# Mutating a nanobody against a PepSY-like protein

The target is a beta-lactamase-inhibitor-like PepSY-like domain-containing protein from Flavisolibacter.

Target sequence: MKKILLAAIVFASSFTAMADDPSQRVLDAFNKTFPNVKEVAWTENEQSFEVKFKQNEILAKVTYDKEGNILKTLRYYYEQNLPLLIFSKVKTKFADKKIFGVTEESSEGGTFYHIVLEDEKHWINITADSFGGIKVDKKFNKA

Starting nanobody, numbered sequentially along the chain: EVQLVESGGGLVQAGGSLRLSCVASGIELGFMVVAWYRQPPGNERDWVATIFLVLTRYADSVKGRFTVSRDNAKNTLYLQMNSLEPEDTATYYCWDSFSEIWGQGTLVTVSS

Modelled complex:
């Protein structure tokens, strides 16, 4: 009398190892959020991953934790990419100054615009918040 | 820890050339507003050149003689100094506007 042993053993033991890979979690998060970007370059740090890329001709850097959460974003651009409220407030307060460059910083603490202004005699660093509040950080002589 | 380290300074005759380097660690210089400053002996620190993305600016005293550039792969800012004059004698510093960190400087001495 032959007994047919039906054993259905389902092991998922190896699949959790792929879900625990920090670099794969970060890569998956990046690919979901930022399709069709150019000039992608990665840097791995002790507690984080950084990716640089170009999106719509704007250079960006995103910092991820090991879980694939965004810790911080940086975007680098000129005055034409400032939100209109920020641009207007800066030009009103600093009518005689040129906007040289903008670094946009975003994190859970909010979004800040680090703006470098210039005139013939000075470099002026300011920080604007997303409500148009402006702080003068530092002023340097050009010569 | 953010650090900026300048190098490439030295003694050179008037009319000569030097290339200064500023190597960054702890940050990436490639996209930030970065600048060269110089401090002549016994004087205040003067602005020399600034670069942001592809845009550059130069002090009038160095226009046409100095060129600022960078190598993102090496995280390095450069200052190519040509047609050096004794008035260019100074300690040269790189500076990063975002972190507001200064380097330790490299001395350039231009003899007549």
């Amino acid at each position: 009398m032959k007994k047919i042993l039906l054993a259905a053993i389902v092991f998922a033991s190896s699949f959790t190892a792929m879900a625990d890979d920090p670099s794969q979690r970060v890569l998956d998060a990046f690919n979901k959020t930022f399709p069709n970007v150019k000039e992608v370059a990665w840097t791995e740090n002790e507690q984080s991953f950084e990716v640089k890329f170009k999106q719509n001709e704007i250079l960006a850097k995103v910092t991820y934790d090991k879980e694939g959460n965004i810790l911080k974003t940086l975007r680098y651009y000129y005055e034409q990419n400032l939100p209109l409220l920020i641009f207007s407030k800066v030009k009103t307060k600093f009518a005689d100054k040129k906007i040289f460059g903008v670094t946009e910083e975003s994190s859970e603490g909010g979004t800040f615009y680090h703006i470098v202004l210039e005139d013939e005699k000075h470099w002026i660093n300011i920080t604007a918040d997303s409500f148009g509040g402006i702080k003068v950080d530092k002023k340097f002589n050009k010569a | 820890e953010v650090q900026l380290v300048e190098s490439g300074g030295g003694l050179v005759q008037a009319g000569g050339s030097l290339r200064l380097s500023c190597v960054a660690s702890g940050i990436e210089l490639g996209f930030m507003v970065v600048a060269w400053y110089r401090q002549p002996p016994g004087n205040e620190r003067d602005w020399v050149a600034t670069i942001f993305l592809v845009l550059t600016r130069y002090a009038d005293s160095v226009k046409g003689r100095f060129t600022v550039s960078r190598d993102n792969a090496k995280n390095t800012l450069y200052l190519q100094m040509n047609s050096l004059e004794p008035e260019d004698t100074a300690t040269y510093y790189c500076w990063d506007s975002f972190s507001e960190i200064w380097g330790q400087g490299t001395l350039v001495t231009v003899s007549s």

All structures and binding changes described here are computational predictions, not experimental observations.

1. What happens when the nanobody takes F52V and L55W, both in CDR2? Predicted affinity decreases sharply. In the starting design, the binder's Phe52 lies against the target's Tyr76, Tyr78, Phe100 and Gly101, while its Leu55 touches Tyr78 and Phe100. The variant cannot be docked reliably, so its contacts are unknown. Valine may leave this aromatic patch poorly covered, or tryptophan may crowd it. The starting design remains the current lead.

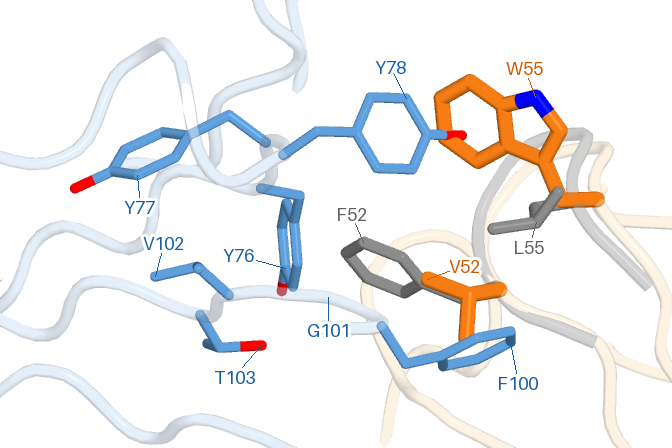
F52V and L55W are laid onto the earlier design's pose near the target's Tyr76, Tyr78 and Phe100, with old side chains gray, new ones orange and target residues blue. Here and below, any dashes link polar atoms that lie close in one sampled model; the discussion ignores those that don't recur across predictions.

2. How does V33I in CDR1 fare alongside L53G in CDR2? Computed binding goes down steeply, and neither mutation is kept. The binder's Val33 rests on the target's Phe100 and Val116, and its Leu53 on Leu59, Tyr76 and Tyr78. Again the model finds no trustworthy complex. Glycine removes a hydrophobic side chain and makes the loop more flexible, a plausible cause, though the extra bulk of isoleucine could also matter.

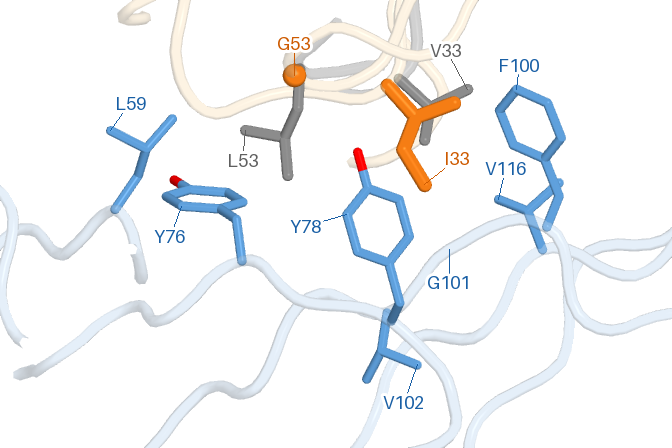
V33I and L53G are shown with the target's Leu59, Tyr76, Tyr78, Phe100 and Val116.

3. Does adding a hydroxyl group in CDR1, through F31Y, make a difference? The mutation is expected to enhance affinity, and the variant becomes the current lead. Tyrosine meets the same target residues as phenylalanine: Lys52, Leu59 and Tyr76. A ring with a polar tip may suit a surface that mixes charged and hydrophobic groups, but the unchanged contacts do not explain the gain.

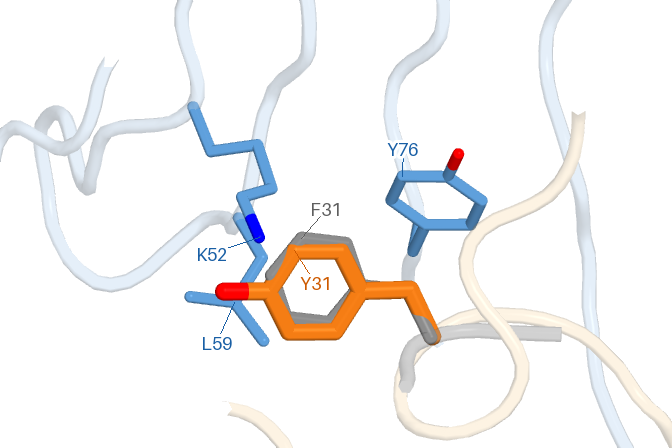
F31Y is shown beside the target's Lys52, Leu59 and Tyr76.

4. What comes of placing an acid in CDR2 with V54E? Predicted affinity increases, and the mutation is carried forward. The binder's Val54 only grazes the target's Tyr78, whereas Glu54 forms a backbone hydrogen bond to it. Since any residue has a backbone, the benefit may come from how the loop settles, or from replacing an underused hydrophobic group with one comfortable in water.

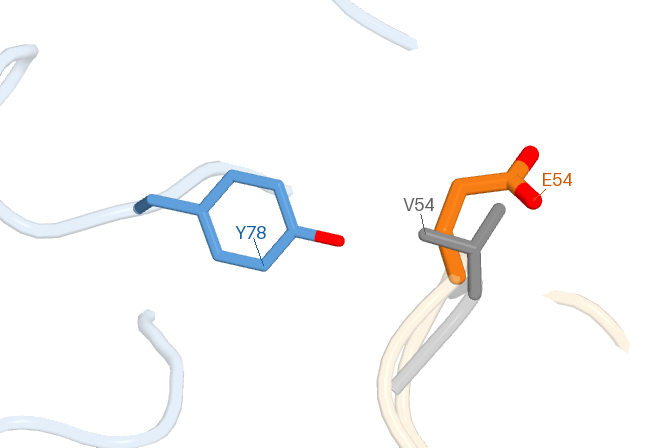
V54E is shown next to the target's Tyr78.

5. What is the effect of S97L in CDR3? The variant is inferior by the score and is set aside. The binder's Leu97 packs against the target's Val116 and Asn125, which serine hardly reaches. However, the neighboring binder residue Phe98 loses the target's Leu74 and Glu105, and the binder's Glu100 moves away from the like-charged Asp137 of the target. The loop appears to shift, perhaps giving up more packing than it gains.

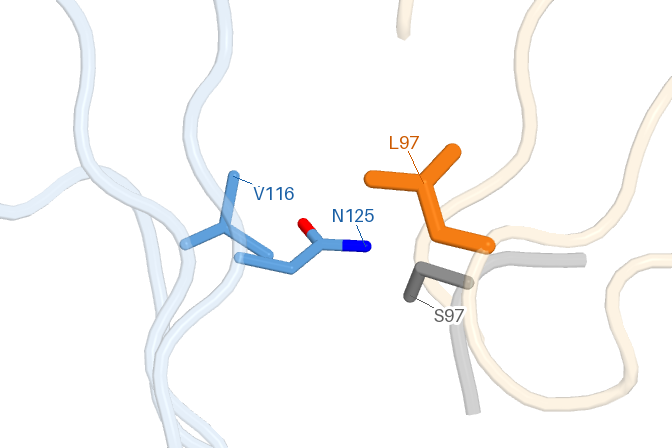
S97L is shown with the target's Val116 and Asn125.

6. What if L55R in CDR2 is paired with F98L in CDR3? Computed binding stays about level, so the current lead stands. The binder's Arg55 keeps leucine's packing on the target's Tyr78 and Phe100, adding a salt bridge to Glu79 and hydrogen bonds to the backbone of Ile99 and Phe100. Meanwhile its Leu98 retains the target's His114 but loses Leu74, Thr103 and Glu105, all reached by phenylalanine. A gain in one loop may be cancelling a loss in the other.

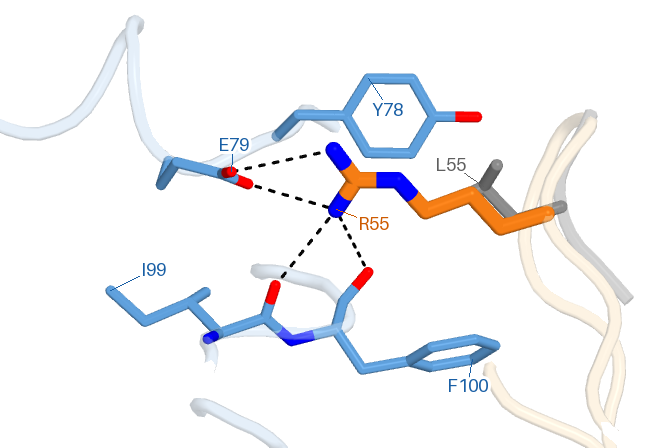
L55R is shown among the target's Tyr78, Glu79, Ile99 and Phe100.

7. How does G30I in CDR1 combine with S97L in CDR3? Predicted affinity increases, making this variant the current lead. The binder's Gly30 has no lasting contact, but Ile30 reaches the target's Leu59, a natural hydrophobic partner. Leu97 now lies on the target's Trp123 and makes a backbone hydrogen bond to Asn125. The binder's framework residues Tyr37 and Trp47 also gain hydrogen bonds to the target backbone at Asn141 and Lys142, respectively. This variant differs from variant 5 only by G30I, so isoleucine makes the difference, at least with Leu97 present.

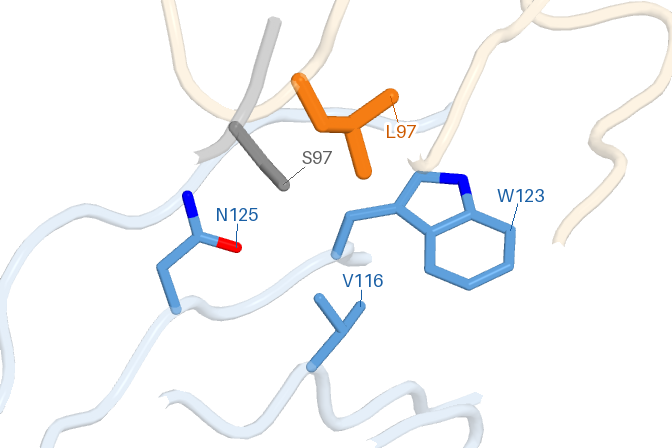
S97L is shown with the target's Val116, Trp123 and Asn125.

8. What do M32E in CDR1 and L55R in CDR2 do together? Computed binding goes up, and both join the current lead. Neither methionine nor glutamate at binder position 32 touches the target steadily. Arg55 preserves leucine's contacts and again reaches the target's Glu79 and the backbone of Ile99 and Phe100. Arginine seems well suited here, since its long stem can lie on aromatic rings while its charged tip finds oxygen atoms. The binder's Leu97 also moves off the target's Trp123 to pack on Val116, Asn125 and Phe140. Arg55 offers the more visible explanation, but neither mutation is tested alone.

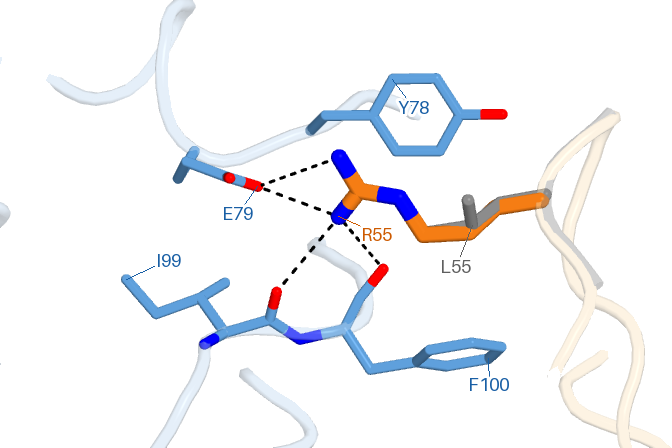
L55R is shown against the target's Tyr78, Glu79, Ile99 and Phe100.

9. Where do Y31T in CDR1 and L97I in CDR3 take the design? Predicted affinity is essentially unchanged, and the pair is not adopted. The binder's Thr31 keeps the target's Tyr76 but gives up Leu59 and Lys61, which tyrosine contacts. Ile97 covers the target's Val116, Asn125 and Phe140 just as leucine does. This suggests that position 31 can now manage without a ring, and that either aliphatic shape fits at 97.

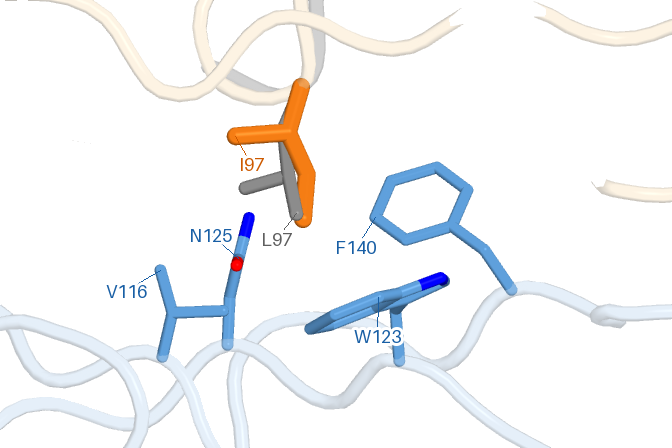
L97I is shown with the target's Val116, Trp123, Asn125 and Phe140.

10. What follows from changing CDR2 with F52L and E54Y? The pair is expected to reduce affinity and is dropped. The binder's Leu52 still touches the target's Phe100 and Gly101 but no longer reaches Tyr76 or Tyr78. Tyr54 makes the same backbone hydrogen bond to the target's Tyr78 as glutamate. The lost aromatic packing is the likelier cause, in keeping with variant 1, although position 52 is never changed by itself.

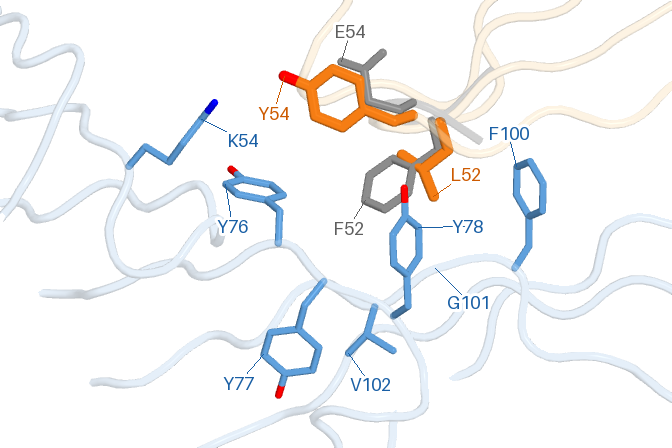
F52L and E54Y are shown near the target's Tyr76, Tyr78, Phe100 and Gly101.

11. How does CDR1 respond to I30V and Y31V? The variant is about equal by the score, leaving the current lead in place. The binder's Val30 holds isoleucine's contact with the target's Leu59. Val31 keeps Tyr76 but loses Leu59 and Lys61, while the binder's Glu28 gains a salt bridge to that lysine. The new charge pair may make up for the reduced packing.

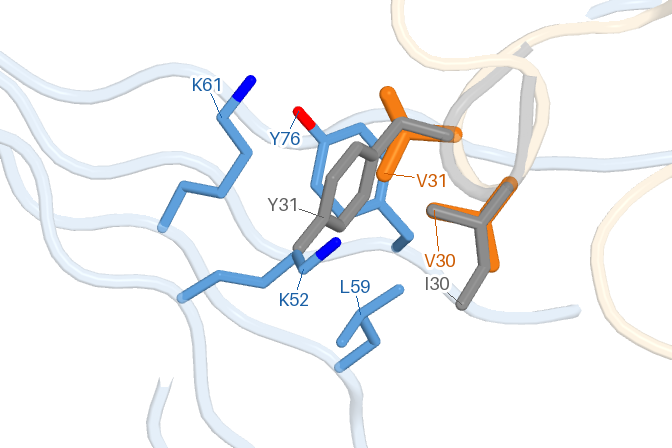
I30V and Y31V are shown with the target's Lys52, Leu59, Lys61 and Tyr76.

12. What results from Y31F in CDR1 together with L97K in CDR3? Computed binding goes down, and both are discarded. The binder's Phe31 keeps tyrosine's partners and adds the target's Lys52. Lys97 stays on the target's Val116 and Asn125 but loses Phe140, and the binder's Tyr37 loses its hydrogen bond to the target's Asn141. A charge may be unwelcome on this largely hydrophobic patch, but Y31F also reverses the favorable mutation of variant 3, so either could contribute.

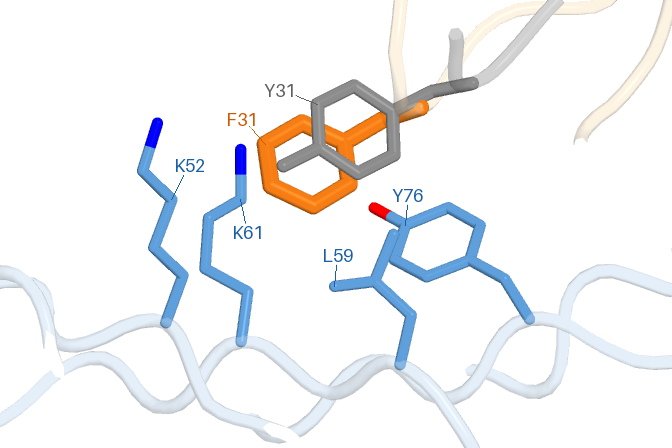
Y31F is shown beside the target's Lys52, Leu59, Lys61 and Tyr76.

13. What about R55V in CDR2 with L97S in CDR3? Predicted affinity decreases by a wide margin, and the current lead is retained. The binder's Val55 still touches the target's Tyr78 and Phe100, but arginine's salt bridge to Glu79 and the hydrogen bonds at this position disappear. Ser97 trades leucine's packing for a hydrogen bond to the target's Asn125. Farther away, the binder's Ile30 comes off the target's Leu59. Weakening both loops at once probably accounts for the size of the drop.

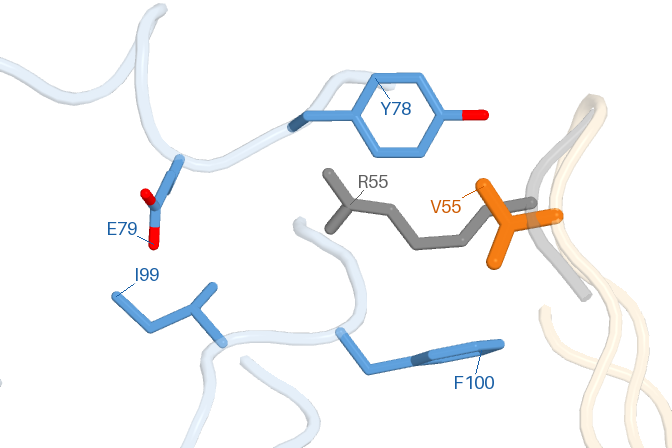
R55V is shown with the target's Tyr78, Glu79, Ile99 and Phe100.

14. Does Y31M, alone in CDR1, change anything? Computed binding holds roughly steady, so tyrosine stays. The binder's Met31 covers the target's Leu59, Lys61 and Tyr76, as tyrosine does, and also reaches Lys52. A flexible chain apparently serves as well as the ring, adding to the signs that this position is tolerant.

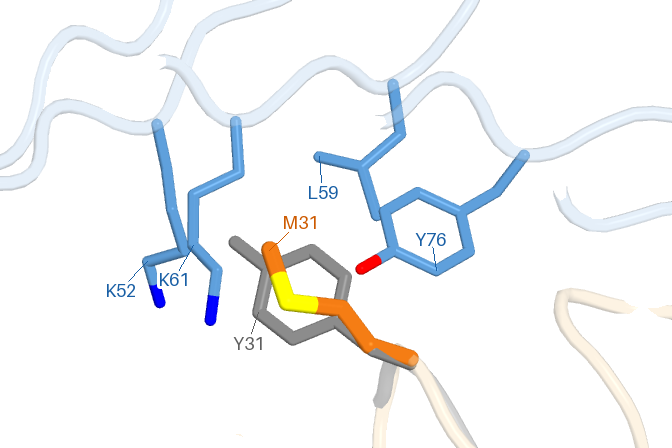
Y31M is shown among the target's Lys52, Leu59, Lys61 and Tyr76.

15. How do R55L and R57W in CDR2 fare? They are expected to reduce affinity greatly and are not kept. In the current lead, the binder's Arg55 pairs with the target's Glu79, while its Arg57 lies on Phe100 and Trp123 and forms a salt bridge with Glu118. No dependable binding arrangement emerges for the variant. Neither replacement can pair with an acid, and because earlier designs manage with Leu55, the change at 57 or the combined loss of charge seems the likelier cause.

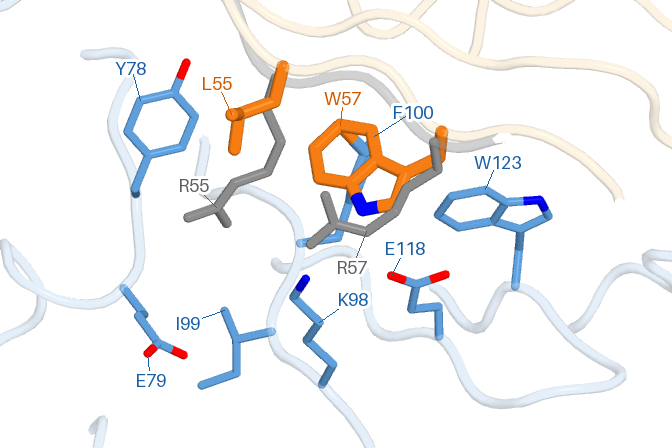
R55L and R57W are shown near the target's Tyr78, Glu79, Phe100, Glu118 and Trp123.

16. What do L53W in CDR2 and L97H in CDR3 bring? The variant is inferior by the score and is passed over. The binder's Trp53 keeps the target's Tyr78 and gains Leu59, but loses leucine's contacts with Tyr76 and Tyr77. His97 hydrogen bonds to the target's Asn125 and rests on Trp123, giving up Val116 and Phe140. Both rings may fit less well than the leucines they replace, though their effects cannot be separated.

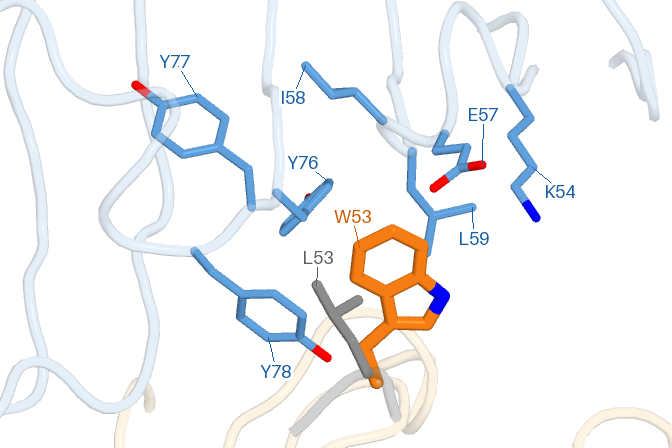
L53W is shown with the target's Leu59, Tyr76, Tyr77 and Tyr78.

The best design overall is variant 8, carrying G30I, F31Y, M32E, V54E, L55R and S97L. Its interface is modelled with confidence, and its predicted affinity is far above that of the starting nanobody.

Its sequence is: EVQLVESGGGLVQAGGSLRLSCVASGIELIYEVVAWYRQPPGNERDWVATIFLERTRYADSVKGRFTVSRDNAKNTLYLQMNSLEPEDTATYYCWDLFSEIWGQGTLVTVSS

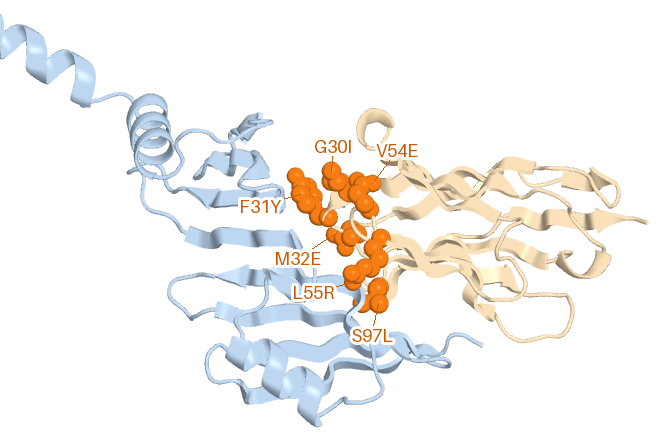
The whole final complex is shown with the target pale blue, the binder pale orange and the side chains that differ from the start as orange spheres.

What, then, does this target want from a binder? The predictions favor a CDR2 that covers the target's aromatic Tyr76, Tyr78 and Phe100 and reaches the acids beside them. That means phenylalanine at binder position 52, leucine at 53, and arginines at 55 and 57 for the target's Glu79 and Glu118. Glutamate is preferred to valine at binder position 54.

In CDR1, they favor isoleucine or valine at 30 for the target's Leu59, while 31 accepts tyrosine, methionine and, in paired mutations, smaller residues. In CDR3, leucine or isoleucine at 97 suits the target's Val116 and Phe140, with the caution that leucine scores worse when introduced without Ile30. The framework's Tyr37 and Trp47 add hydrogen bonds to the target's backbone.

The predictions disfavor variants that shrink binder position 52, put glycine or tryptophan at 53, strip the CDR2 arginines, or return a polar side chain to 97 in the improved design. These warnings all come from paired mutations, so each is less certain than the overall pattern.